Nanobody variants against a Roseobacteraceae death-on-curing family toxin

The target is a type II toxin-antitoxin system death-on-curing family toxin from Roseobacteraceae; the sequence shown may be one domain of it.

Target sequence: MPYSLPEDFTEVYFLGEEDVVSIHDNFALKTGGRPGMLKKDDLLSAIGRPEQAALYDENADLILIAAYYWHGISTSHGFVDGNKRTGLLAGIVFLGLNDVGFNMPENEPGEMVNGWMERGEFTLERLDAYLREHCFVMDQEQA

Starting nanobody (VHH), the first parent: QVQLQESGGGLVQPGGSLRLSCAASGTDVIVLLLGWYRQAPGKERELVASILVSGTAKYAESVEGRFTISRDNVKNTLYLQMNSLKPEDTAMYYCRDFPFGSWGQGTQVTVSS

Every structure and every ranking below comes from a computer model judging the interface; nothing here has been measured. Residues are numbered sequentially along each chain.

Given L33M/P99Y, one mutation in CDR1 and one in CDR3, the variant is expected to fall far short of the parent in binding the target. In the parent, the binder's L33 sits against the target's G96 and L97, and its P99 against the target's I92. The model can't place the variant reliably, so there are no new contacts to read. A bulky, partly polar tyrosine may suit the spot by I92 poorly, but the two mutations can't be separated. The parent stays.

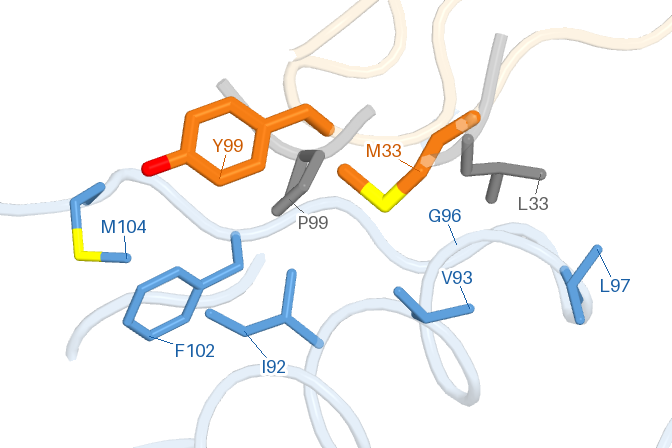
L33M and P99Y in the binder, old side chains gray and new ones orange, near the target's I92, G96, L97 and M104 in blue. Throughout, dashed lines are the polar contacts of just the one model drawn; the text follows the consensus of the predictions, so the two can differ.

Next, L32V in CDR1 and S54A in CDR2 of the binder: together they are predicted to weaken binding to the target. L32 touches the target's F27, L89 and V93, and the shorter valine loses L89. S54 hydrogen-bonds to the target's D19, while A54 only grazes S22. Alanine has no hydroxyl, so losing that polar contact probably hurts, alongside the thinner packing from position 32. The parent is unchanged.

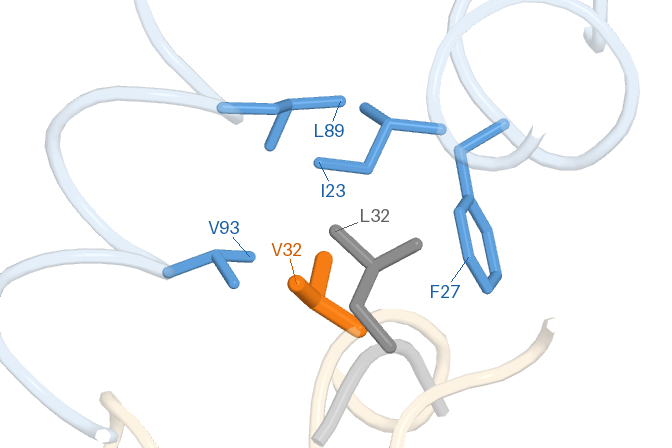
L32V in the binder, with the target's I23, F27, L89 and V93.

The complex formed by the target and the binder bearing S54P/R96K is likely much looser than with the parent. S54 is the CDR2 residue that bonds to the target's D19, and R96, in CDR3, lies against the target's F136 and M138. The variant's pose is too uncertain to say where either new side chain goes. Proline can't replace serine's hydroxyl, which may be part of the problem; K96 keeps the positive charge, so its share is unclear. This one isn't carried forward.

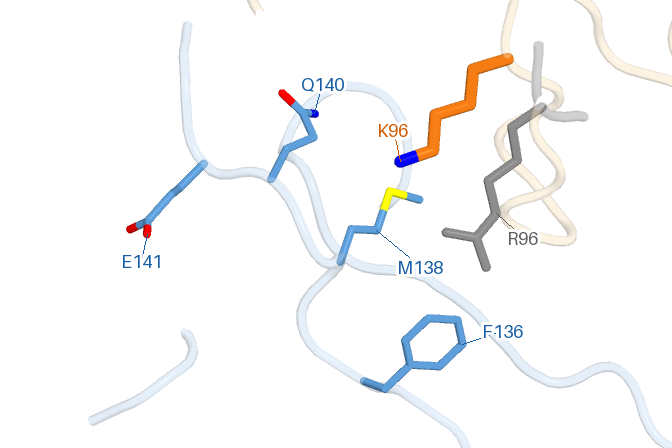
R96K in the binder, with the target's F136, M138, Q140 and E141.

With S54H/F98N, the binder likely ranks below the parent. In CDR2, H54 loses the hydrogen bond to the target's D19 and rests on S22 instead, while the neighboring V53 gives up its own S22 contact. In CDR3, N98 still touches the target's M138, as F98 did, and the binder's P99 gains a backbone-to-backbone hydrogen bond with F102. That gain doesn't seem to make up for the lost D19 bond, perhaps also because polar asparagine is a weak partner for a methionine. The parent stays.

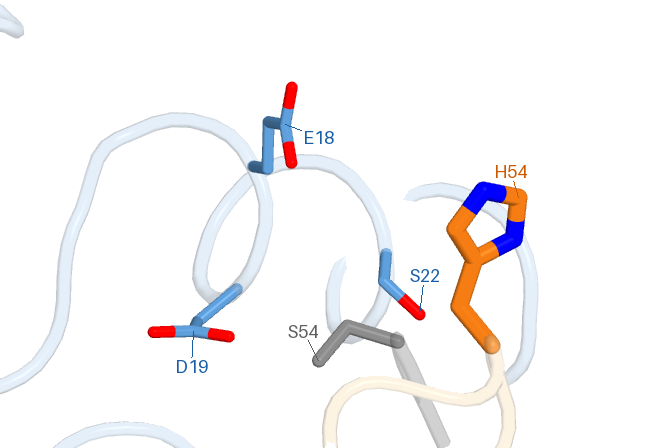
S54H in the binder, with the target's E18, D19 and S22.

Given K58H/F100Y, in CDR2 and CDR3, the variant is expected to fall short of the parent in binding the target. K58 does three jobs: it packs on the target's Y13, hydrogen-bonds to the backbone of L97 and forms a salt bridge with D99. H58 keeps only Y13. Y100 loses F100's steady contact with the target's M104, and the binder's L52 lets go of V93. Histidine is shorter than lysine and usually less charged, so the lost salt bridge is a likely cause. F100Y can't be judged from this pairing. The parent stays.

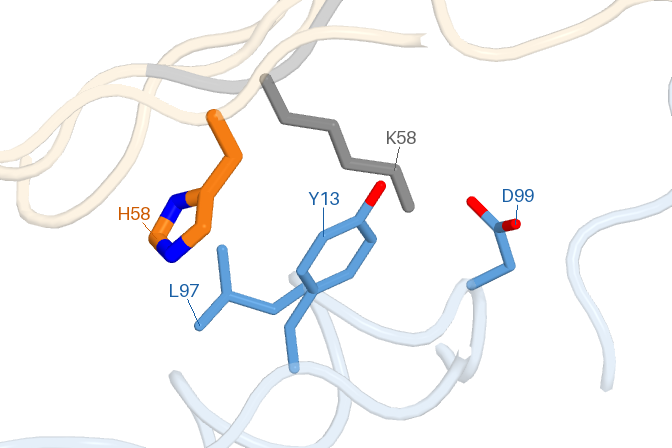
K58H in the binder, with the target's Y13, L97 and D99.

CDR3 mutations F98Y/G101N in the binder: predicted to strengthen binding to the target. F98 packs only on the target's M138. Y98 moves onto I92 and G96, and its side chain hydrogen-bonds to the backbone of G96 and V100. The binder's P99 also picks up M104. N101, like G101 before it, has no steady contact with the target. Tyrosine's hydroxyl offers polar bonding that phenylalanine can't, which probably helps, though G101N was never tested apart from it. This variant becomes the parent.

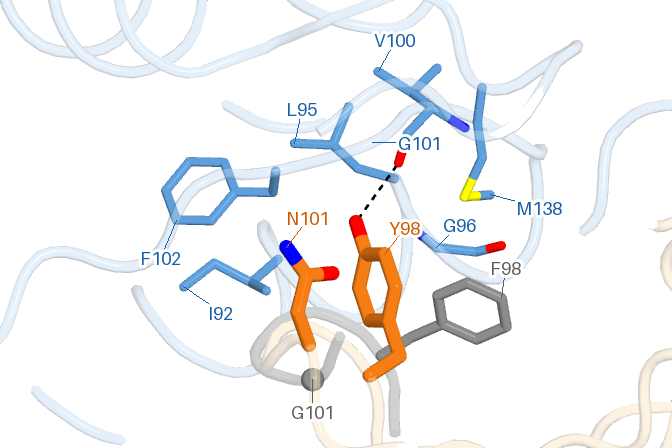
F98Y and G101N in the binder, with the target's I92, G96, V100, F102 and M138.

The complex formed by the target and the binder bearing I30L/A57F is likely no different from the parent's. In CDR1, L30 packs on the target's F27 just as I30 did, and the neighboring L32 gains I23. In CDR2, F57 only brushes Y13, where A57 had no steady contact. Swapping one greasy side chain for another of the same size changes little, and the large new aromatic finds almost nothing to hold. With no predicted gain, the parent is kept.

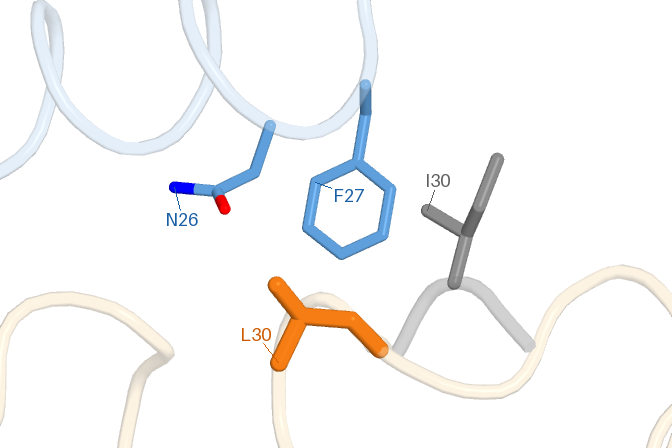
I30L in the binder, the old binder laid onto the new pose, with the target's N26 and F27.

With I30V/S54Y, the binder likely ranks far below the parent. I30 covers the target's F27, and S54 holds D19 by a hydrogen bond. The model gives no dependable position for V30 or Y54, so the new contacts can't be described. Tyrosine is much larger than serine, and that bulk may not fit beside D19; valine is a smaller change, but it can't be cleared on this evidence. The parent stays.

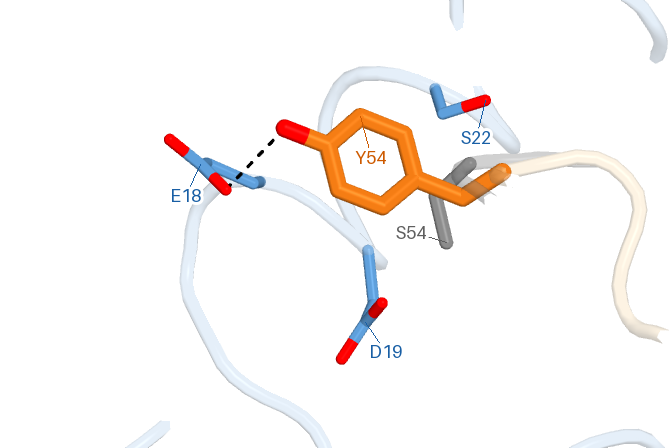
S54Y in the binder, with the target's E18, D19 and S22.

Given Y98T/P99A, both in CDR3, the variant is expected to fall short of the parent in binding the target. Y98 loses its packing on the target's I92 and G96 and its hydrogen bonds to the backbone of G96 and V100; T98 touches only M138. P99 had packed on I92, F102 and M104, and A99 merely skims F102. The binder's E44, in the framework, also ends up near the target's E141, a like charge. Two smaller side chains probably leave too little contact here. The variant is dropped.

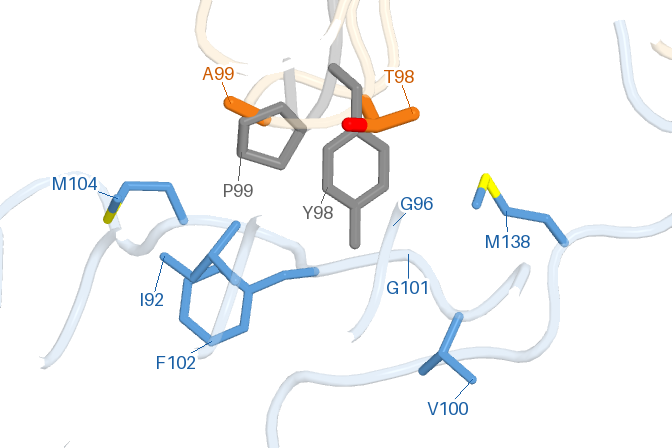
Y98T and P99A in the binder, with the target's I92, G96, V100, F102, M104 and M138.

CDR2 mutations L52M/K58L in the binder: predicted to weaken binding to the target severely. L52 packs on the target's D19 and V93, and K58 carries the Y13 packing, the bond to the L97 backbone and the salt bridge with D99. No trustworthy pose comes out for the variant. Leucine has no charge to offer D99, so K58L is a reasonable suspect, but L52M came with it and may contribute. The parent stays.

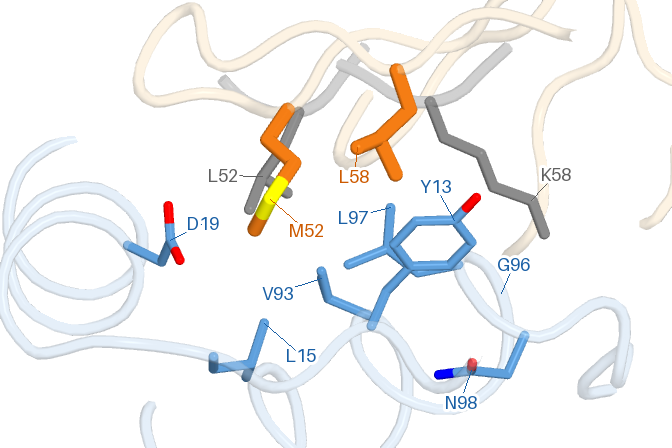
L52M and K58L in the binder, with the target's Y13, D19, V93, L97 and N98.

The complex formed by the target and the binder bearing I30L/F100Y is likely tighter than with the parent. L30, in CDR1, keeps the target's F27 and adds L89, while the binder's L32 gains I23. In CDR3, Y100 stays on M104, as F100 was. The extra nonpolar contact in CDR1 may be what helps, but I30L made no difference when paired with A57F, so the credit can't be assigned. F100Y is at least tolerated here. Both mutations enter the new parent.

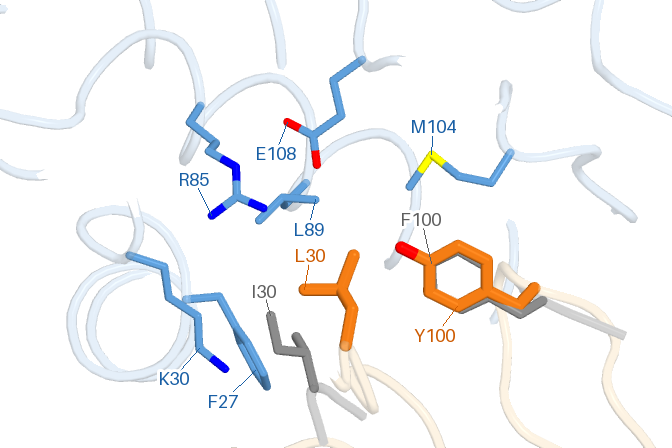
I30L and F100Y in the binder, with the target's F27, K30, R85, L89, M104 and E108.

With V29A/V53I, the binder likely ranks far below the parent. In CDR1, position 29 loses its backbone hydrogen bond to the target's K30. In CDR2, I53 keeps S22, N26 and F27 but drops I23. Further off, Y98 loses I92, F102 and its bond to the G96 backbone, while L52 gains L97. Isoleucine is slightly larger than valine, and that may be enough to disturb a close fit, although the listed contacts don't fully account for so large a drop. The parent stays.

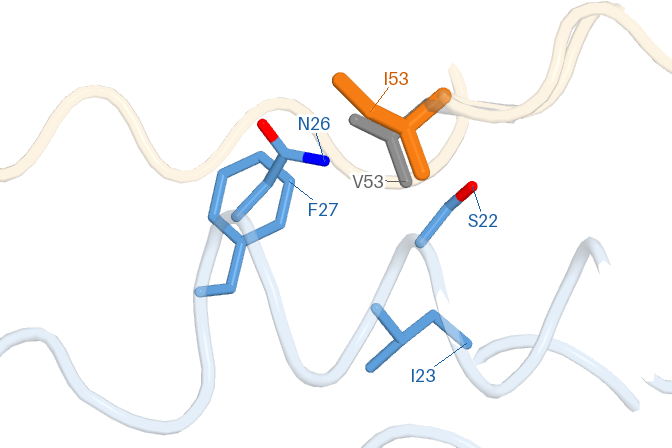
V53I in the binder, with the target's S22, I23, N26 and F27.

Given V29A/P99L, in CDR1 and CDR3, the variant is expected to surpass the parent in binding the target. A29 keeps the backbone hydrogen bond to the target's K30. L99 trades M104 for L89 while holding I92. Elsewhere, L32 swaps F27 for N26, V53 leaves F27, and Y98 swaps F102 for M138. Leucine is a good nonpolar match for L89 and I92, so P99L plausibly helps, but V29A came with it and the two aren't separated. This is the new parent.

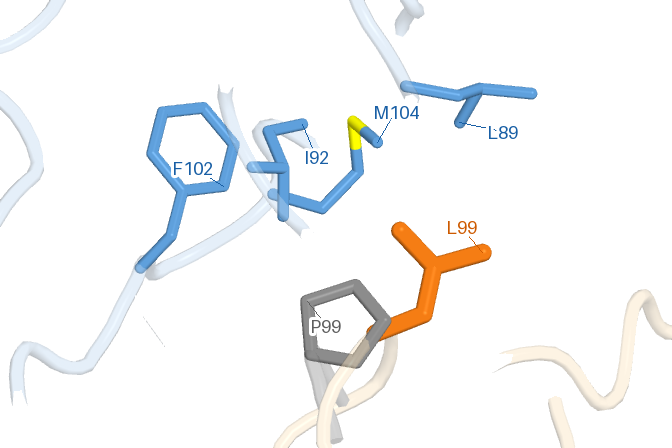
P99L in the binder, with the target's L89, I92, F102 and M104.

CDR3 mutations Y98F/L99F in the binder: predicted to weaken binding to the target by a wide margin. F98 keeps M138 but loses G96. F99 holds L89 and I92 and even adds M104. In CDR1, the backbone bond from A29 to the target's K30 disappears, and L32 goes back from N26 to F27. Losing tyrosine's hydroxyl may matter, but the contacts at these two positions look too similar to explain the size of the fall. The parent stays.

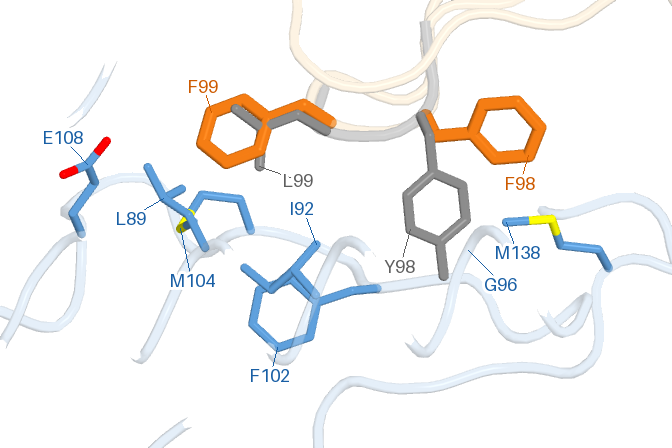
Y98F and L99F in the binder, with the target's L89, I92, G96, M104 and M138.

The complex formed by the target and the binder bearing L33F/L52Q is likely far looser than with the parent. The whole pose shifts. F33 leaves the target's G96 and L97 for I23, F27 and V93, where L32 loses I23 and V93. Q52 just grazes F14 and D19, giving up L52's packing on V93, and A29 loses its bond to K30. A larger ring in CDR1 and a polar side chain in a nonpolar spot are both plausible causes. The parent stays.

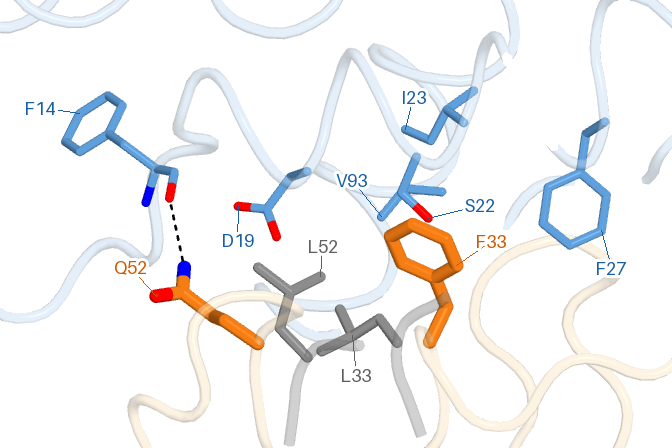
L33F and L52Q in the binder, the old binder laid onto the new pose, with the target's F14, D19, I23, F27 and V93.

With L32I/R96K, the binder likely ranks below the parent. I32 still has a nonpolar footing on the target's I23, F27, L89 and V93, though it gives up N26. R96 had packed on M138 and formed a salt bridge with E141; K96 scarcely meets M138 and makes no salt bridge. A29 also loses its bond to K30, and L99 loses L89. The missing charge pairing is a likely contributor, with L32I's part unresolved. The parent is kept.

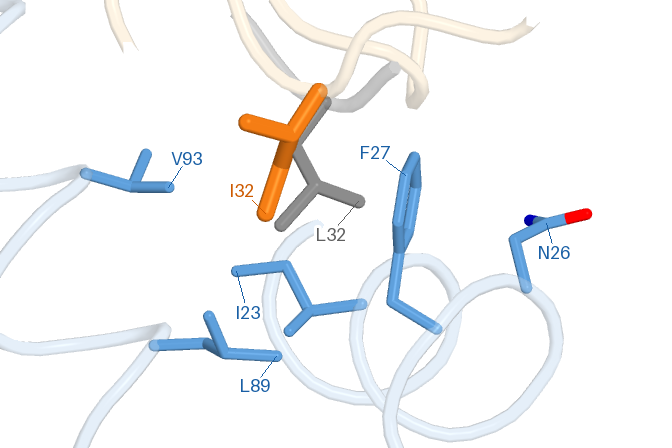
L32I in the binder, with the target's I23, N26, F27, L89 and V93.

Given A29V/V53G, the variant is expected to fall far short of the parent in binding the target. V29 keeps the backbone hydrogen bond to the target's K30, and valine was already at home there in earlier parents. V53 packs on S22, I23 and N26, whereas G53 hardly meets S22. Glycine has no side chain to fill that space, so V53G is the likelier cause. The binder's L99 also loses L89. The parent stays.

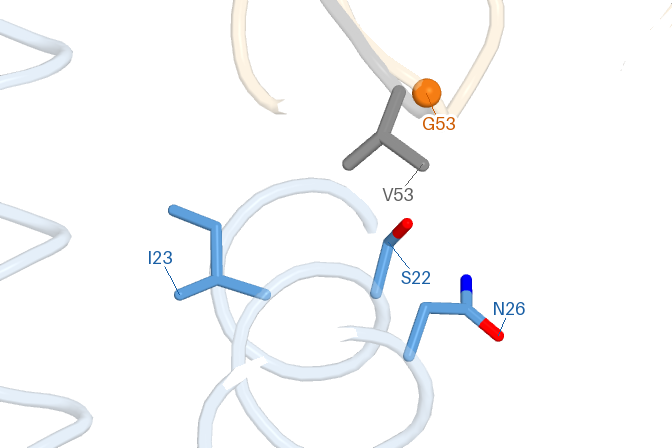
V53G in the binder, with the target's S22, I23 and N26.

That leaves the V29A/P99L variant as the best overall. It carries V29A, I30L, F98Y, P99L, F100Y and G101N relative to the starting nanobody, and is predicted to bind far better than it.

Final nanobody: QVQLQESGGGLVQPGGSLRLSCAASGTDALVLLLGWYRQAPGKERELVASILVSGTAKYAESVEGRFTISRDNVKNTLYLQMNSLKPEDTAMYYCRDYLYNSWGQGTQVTVSS

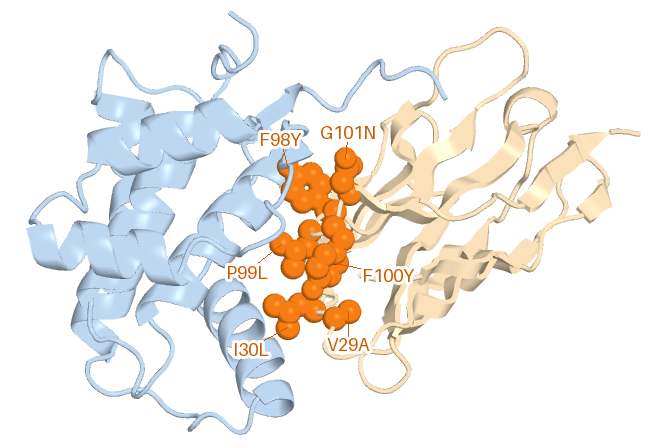
The whole final complex, target pale blue and binder pale orange, with the side chains that differ from the start as orange spheres.

So what does this target want from a binder? The predictions favor a nonpolar core with a few well-placed polar anchors around it. In CDR1, leucine at 30 and 32 covers the target's F27, I23, L89 and V93, and L33 sits on G96 and L97. Valine or isoleucine at 32, and methionine or phenylalanine at 33, appeared only in losing variants, always with a second mutation. Position 29 works through its backbone, and either valine or alanine can serve.

In CDR2, keep L52 on D19 and V93, and a valine at 53 against S22, I23 and N26; both a larger and an absent side chain there went with large predicted losses. Keep S54 small and able to hydrogen-bond to D19: alanine, proline, histidine and tyrosine all came with losses. T56 also bonds to D19 but was never varied. K58 should stay a long, positive side chain for D99 and the L97 backbone.

In CDR3, the predictions favor R96 near E141 and M138, tyrosine at 98, and leucine at 99 against L89 and I92. Asparagine, threonine and phenylalanine at 98 all sat in weaker variants, as did tyrosine, alanine and phenylalanine at 99. Tyrosine at 100 is acceptable beside M104, but its own benefit is unproven, as is that of N101.

What to avoid, then, is losing the charges that face D99 and E141, crowding D19, or trimming the nonpolar side chains along the helices. Because the mutations came in pairs, treat each of these as a strong hint, not a settled rule.